# Designing a nanobody against a Craterilacuibacter DUF3106 protein

The target, a DUF3106 domain-containing protein from Craterilacuibacter: MTRRLLLCICLYALQASAGTPASPDWNELAEHERQLLAPLARDWNRYSAPKKQDMLALVPDGVTLPPAKRARLQSKLKRWAELTPAQRQLARQNWRKLQAMSPAQQQYWRQQHTPGSLAPR

The starting nanobody, numbered sequentially: QVQLQESGGGLVQAGGSLRLSCAASERLLRLEVVGWFRQAPGREREFLAQINRDGSSTYYAESVKDRTTISRDNAKNTVYLEMNNLNADDTGIYFCAADFLDTGLLDEDSMYWGQGTQVTVSS

Predicted structure:
Amino acid sequence: MTRRLLLCICLYALQASAGTPASPDWNELAEHERQLLAPLARDWNRYSAPKKQDMLALVPDGVTLPPAKRARLQSKLKRWAELTPAQRQLARQNWRKLQAMSPAQQQYWRQQHTPGSLAPR
Amino acid sequence: QVQLQESGGGLVQAGGSLRLSCAASERLLRLEVVGWFRQAPGREREFLAQINRDGSSTYYAESVKDRTTISRDNAKNTVYLEMNNLNADDTGIYFCAADFLDTGLLDEDSMYWGQGTQVTVSS
């Protein structure tokens, strides 16, 4: 290996490391990541590092989906992004609350609440 | 790509118990919700139970909650369904399903589905 090849490899590796922080901003994502995760663009920079990593982990799976399934994934991402953290927590609390109710109370509660009001499709 | 594989089905005597396993790729740790459905012959697929990522929240369909337990072992990338006191109405294909999003109960639009495992309850 020539010294020139080694220097090119080092510079390339350093550039890749510098461009991939633990909590990347939207503009630091690769183009294919931005394309799949487009519904999250507006709010991306406010997400926690763990949440960004969870969403980025979708990308390998998302890019291999058939087009119809990929569109449904992106619609779910959009609906999720439109919920506030409090609304997401409320959705989680509601199914815990349902578990604590009697059968009659559960049936009544389900009739008064639709999944679309808390977790739109 | 996340893949779900059910196991533990087969022939079970009435009054007996089943324990189904849903094994997933290492990406199971990133799924917000994993759950179970079943489909009896000639009927629509019905929700049974779901569990969140850290196991702190579970939800069960009314029809099975008194004899059903869902649990999760993240080290083994596996979600379990245990059901006791089986009867003929429990015969069907049991499916594991999952989603990356914490938006409520799993439904037919859940992102990941297993192939299903047959459970047959005999008298």

All structures and binding changes here are computed predictions, not laboratory measurements.

## The CDR loops and the target's helices

How do the binder replacements arginine 30 to leucine, leucine 101 to tryptophan, aspartate 102 to tryptophan and methionine 111 to isoleucine alter the interaction?

Result: The predicted interaction is diminished, so the starting design remains the incumbent, the best so far. The variant cannot be placed reliably. Removing salt bridges to target Asp54 and Arg92 may hurt, as may extra bulk beside target Trp80.

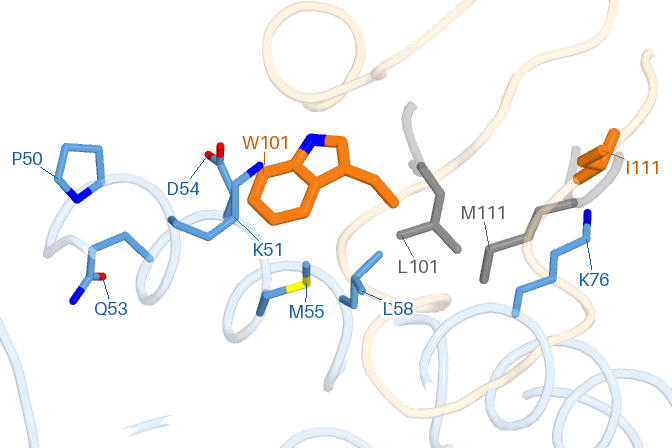
Leucine 101 to tryptophan and methionine 111 to isoleucine (old gray, new orange), with target Met55, Leu58 and Lys76 (blue). Each close-up shows one of several predicted models, with close polar atoms joined by dashes; the text follows the consensus of the predictions, so the two can differ.

What do serine 56 to arginine, serine 57 to histidine, aspartate 102 to asparagine and aspartate 107 to threonine mean for target engagement?

Result: Probably no change, and the incumbent stays. Binder Asn102 only grazes target Arg92, suggesting the former salt bridge is dispensable.

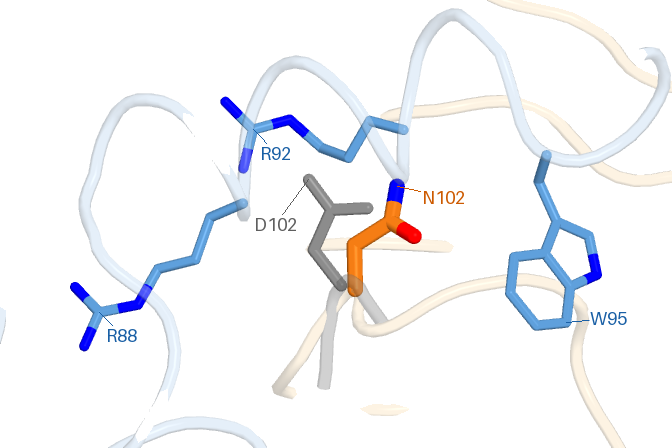
Aspartate 102 to asparagine, with target Arg88, Arg92 and Trp95.

With glutamate 32 to aspartate, threonine 58 to leucine, phenylalanine 100 to alanine and leucine 101 to arginine, does binding match, exceed or fall short of the incumbent's?

Result: It is predicted to fall short, with no dependable pose. Binder Phe100 originally rests against target Leu58, and binder Leu101 against target Lys76 and Trp80. Shrinking one and charging the other plausibly spoils nonpolar packing.

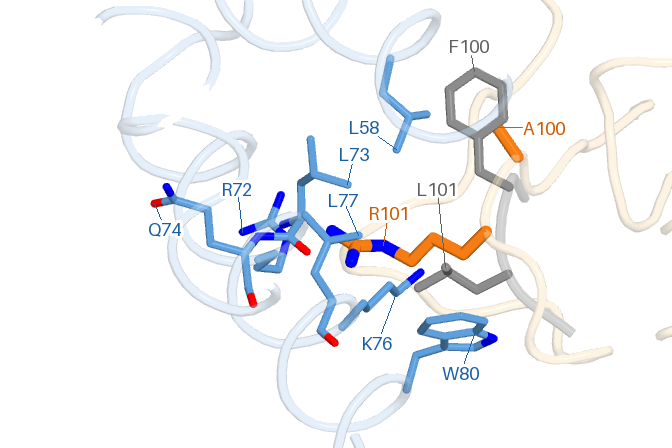
Leucine 101 to arginine and phenylalanine 100 to alanine, with target Leu58, Lys76 and Trp80.

Is the binder improved by threonine 58 to valine and aspartate 109 to asparagine?

Result: Apparently not; predicted binding is similar, and neither is kept. The backbone hydrogen bond between binder position 109 and target Lys76 survives without the negative charge.

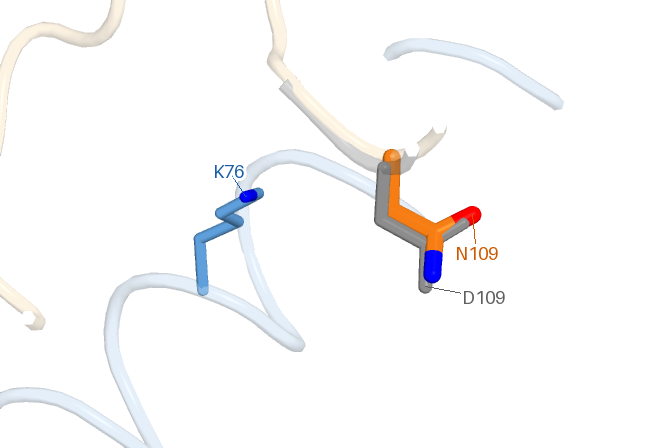
Aspartate 109 to asparagine, with target Lys76.

Compared with the incumbent, does binding improve with arginine 27 to proline, glutamine 50 to lysine, arginine 53 to methionine and glycine 104 to serine?

Result: No, predicted binding declines. The pose is uncertain, but neither proline nor methionine can reproduce the arginines' salt bridges to target Asp61 and Asp54.

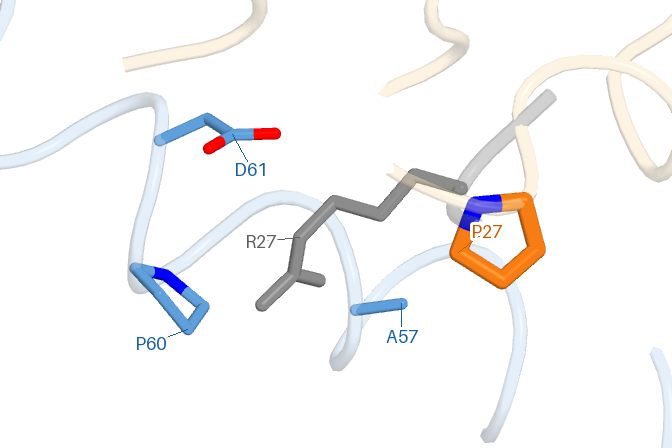
Arginine 27 to proline, with target Ala57, Pro60 and Asp61.

Do serine 57 to tryptophan and aspartate 102 to tyrosine make the binder less sticky?

Result: No, it is modelled as about equally sticky, and the incumbent stays. Binder Tyr102 trades the salt bridge to target Arg92 for broader packing and a hydrogen bond to target Trp95. Contacts lost elsewhere as the binder shifts may offset this.

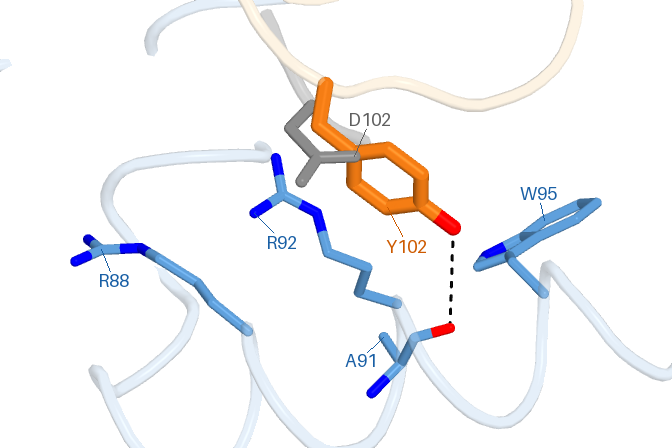
Aspartate 102 to tyrosine, with target Ala91, Arg92 and Trp95.

## CDR2 and the far end of CDR3

How do arginine 53 to lysine, serine 57 to glutamate, serine 110 to alanine and methionine 111 to phenylalanine alter the interaction?

Result: The predicted interaction is enhanced, and all four carry forward. In a shifted pose, binder Phe111 extends methionine's contact with target Leu73 to Leu65, Lys69, Arg72 and Lys76, whose hydrocarbon portions suit a ring. Binder Glu57 pairs with target Arg92, and binder Ala110 gains a backbone hydrogen bond to target Arg72. Any of these may contribute.

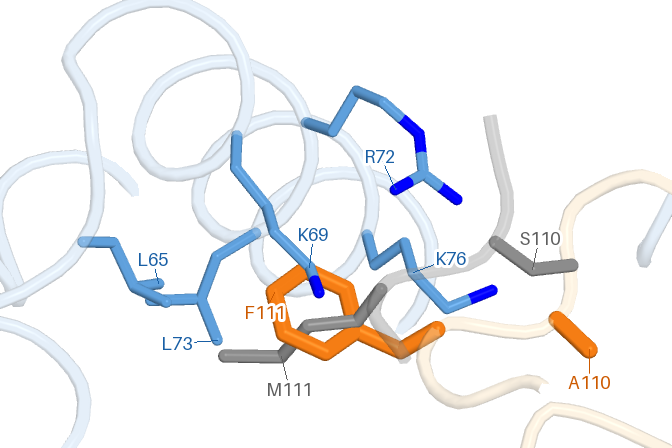
Methionine 111 to phenylalanine and serine 110 to alanine, with target Leu65, Arg72 and Leu73.

What do tyrosine 59 to lysine and phenylalanine 111 to methionine mean for engagement?

Result: Probably weaker engagement, so neither is kept. No reliable pose emerges. The ring at binder position 111 is gone, and lysine may be repelled where tyrosine meets target Trp95 and Arg96.

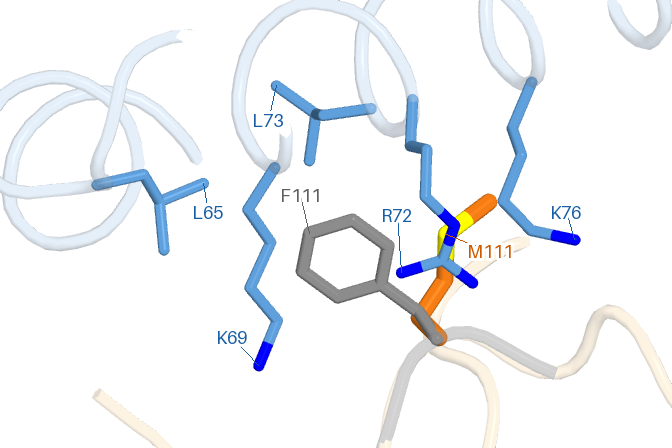
Phenylalanine 111 to methionine, with target Leu65, Arg72 and Leu73.

Does a variant with tyrosine 59 to phenylalanine, threonine 103 to aspartate, leucine 105 to isoleucine and phenylalanine 111 to serine retain, exceed or fall short of the incumbent's binding?

Result: It is predicted to retain it, and the incumbent stays. Binder Ser111 loses most of the ring's packing, but the pose moves and binder Phe47, Phe59 and Glu62 reach target Gln99, perhaps compensating.

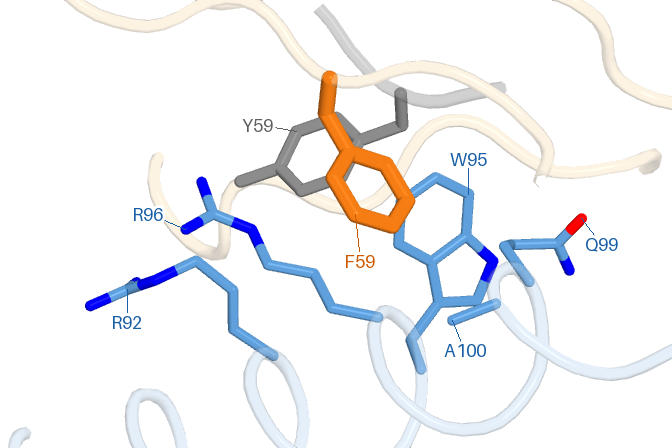
Tyrosine 59 to phenylalanine, with target Trp95, Arg96 and Gln99.

Is the binder improved by glutamate 57 to arginine, tyrosine 59 to phenylalanine, phenylalanine 100 to histidine and leucine 105 to threonine?

Result: It appears not; predicted binding worsens, and placement is uncertain. Binder Arg57 reverses the charge facing target Arg92, while the more polar histidine may suit target Leu58 and Leu73 poorly.

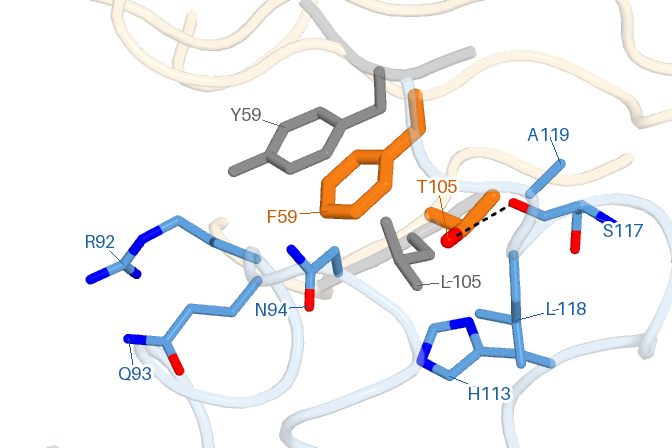
Tyrosine 59 to phenylalanine and leucine 105 to threonine, with target Arg92 and Leu118.

Against the incumbent, does binding improve with arginine 30 to methionine and tyrosine 59 to leucine?

Result: Yes, predicted binding improves, and both are kept. The pose shifts, yet binder Met30 still skims target Ala57, and binder Leu59 still lies against target Trp95 and Arg96. These contacts do not explain the gain.

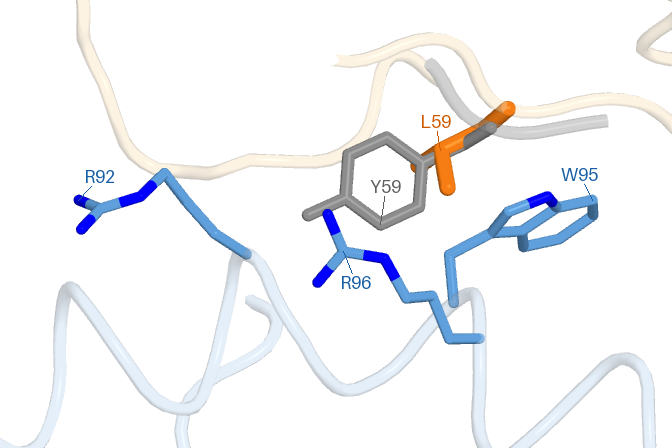
Tyrosine 59 to leucine, with target Arg92, Trp95 and Arg96.

## CDR3 beside target Lys76

Do aspartate 99 to leucine and leucine 101 to tyrosine make the binder less sticky?

Result: Yes, it is predicted to be far less sticky, with no trustworthy pose. Binder Asp99's salt bridge to target Lys76 is removed, and tyrosine may fit poorly in leucine's place among target Met55, Lys76, Leu77 and Trp80.

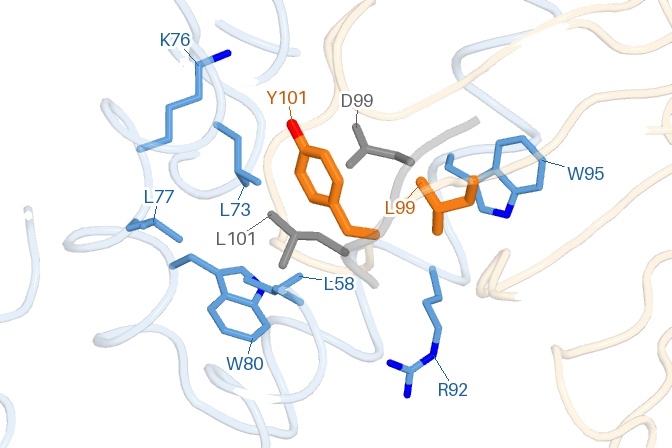
Leucine 101 to tyrosine and aspartate 99 to leucine, with target Lys76, Leu77 and Trp80.

How do aspartate 99 to asparagine and leucine 101 to threonine alter the interaction?

Result: The predicted interaction is greatly diminished, again without a settled pose. Asparagine keeps aspartate's shape but not its charge, and threonine is smaller and more polar than leucine. The salt bridge, the nonpolar fit or both probably matter.

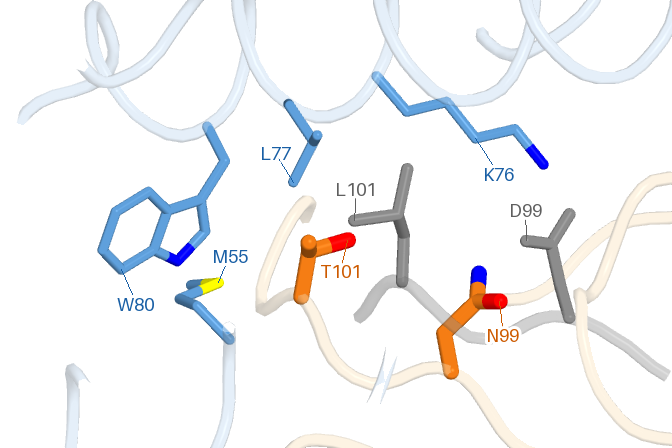
Leucine 101 to threonine and aspartate 99 to asparagine, with target Met55, Lys76 and Trp80.

What do leucine 59 to tyrosine and phenylalanine 100 to histidine mean for engagement?

Result: Probably weaker engagement, so the incumbent stays. Binder Phe100 touches target Leu58, Leu73, Lys76 and Leu77, whereas histidine keeps only Leu58. The pose moves, and binder Tyr59 meets target Arg92 instead of Trp95 and Arg96, so either replacement could be responsible.

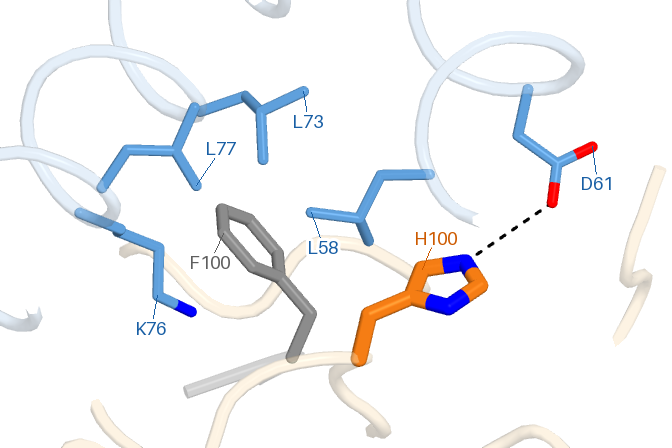
Phenylalanine 100 to histidine, with target Leu58, Leu73 and Leu77.

## Around target Trp95 and Asp54

With leucine 59 to valine and leucine 105 to tyrosine, does binding match, exceed or fall short of the incumbent's?

Result: It is predicted to exceed it, and both carry forward. Binder Val59 exchanges target Trp95 for Gln99, while binder Tyr105 keeps leucine's partners. The smaller valine may let neighbours approach: binder Phe47 reaches target Gln99, and binder Gln50 hydrogen-bonds to target Trp95.

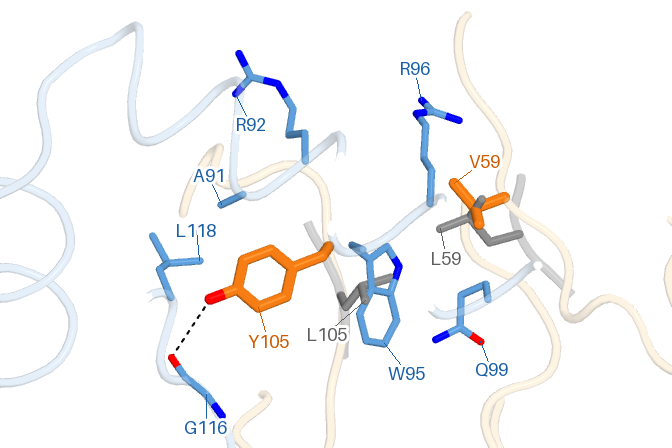
Leucine 105 to tyrosine and leucine 59 to valine, with target Trp95, Gln99 and Leu118.

Is the binder improved by leucine 28 to isoleucine, tyrosine 105 to leucine and leucine 106 to serine?

Result: The prediction suggests so, and all three are kept. Binder Asp102 regains its salt bridge to target Arg92 but loses one to target Lys51, and binder Leu105 only brushes target Trp95. The contacts offer no clear explanation.

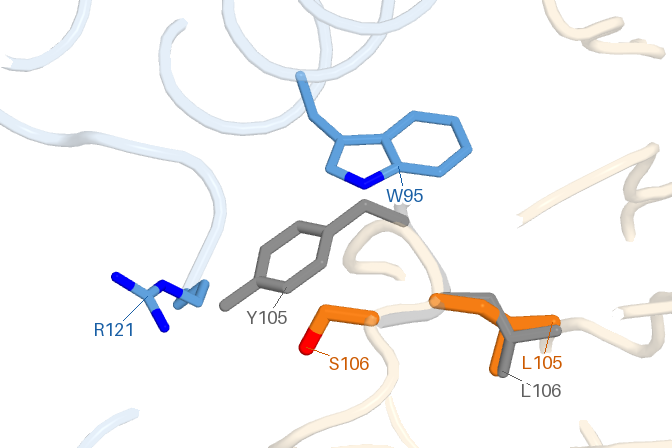
Tyrosine 105 to leucine and leucine 106 to serine, with target Trp95 and Arg121.

Compared with the incumbent, does binding improve with glutamate 32 to glutamine and threonine 103 to valine?

Result: Yes, predicted binding improves, and both are kept. Binder Gln32 removes a negative charge near target Asp54, plausibly easing repulsion. Binder Val103 loses threonine's faint contact with target Arg92, and its contribution is unresolved.

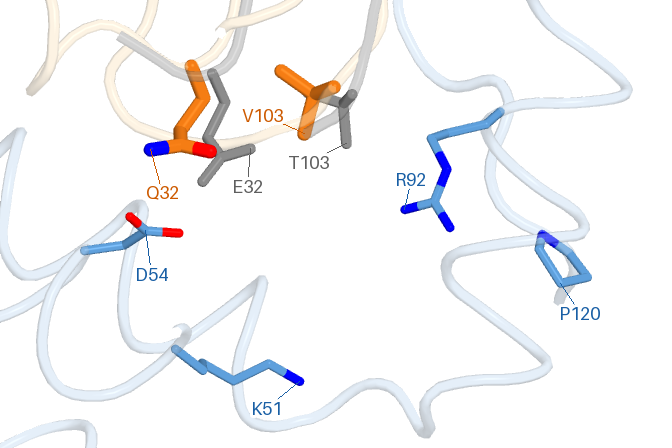
Threonine 103 to valine and glutamate 32 to glutamine, with target Asp54 and Arg92.

## The whole interface

This variant is the overall best, predicted to bind far better than the start: QVQLQESGGGLVQAGGSLRLSCAASERILMLQVVGWFRQAPGREREFLAQINKDGSETVYAESVKDRTTISRDNAKNTVYLEMNNLNADDTGIYFCAADFLDVGLSDEDAFYWGQGTQVTVSS

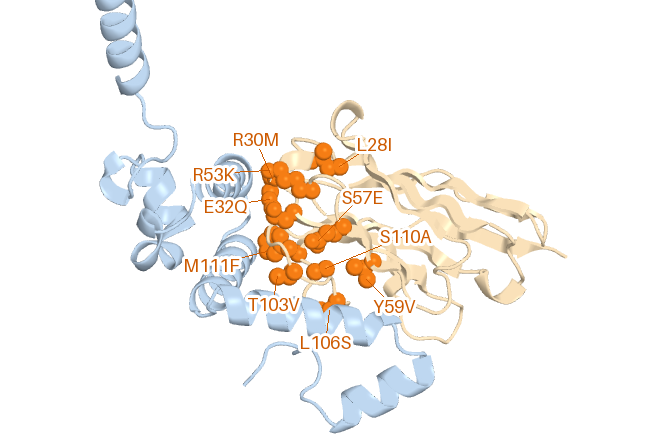
The final complex, with the target pale blue, the binder pale orange and side chains differing from the start as orange spheres.

Because replacements come in groups, individual preferences are inferences. The predictions favor a binder CDR3 with acidic Asp99 facing target Lys76, nonpolar Phe100 among target Leu58, Leu73 and Leu77, and medium-sized, nonpolar Leu101 against target Trp80. Binder Phe111 adds broad packing around target Leu73, although one variant holds level without it.

Around this core, they favor a compact aliphatic residue at binder position 59 beside target Trp95 and Arg96, an acid at binder position 57 near target Arg92 or Arg96, and a neutral residue at binder position 32 beside target Asp54. They disfavor combinations that neutralize binder Asp99, resize Leu101, shrink Phe100 or make it polar, or put positive charge at binder position 57 or 59.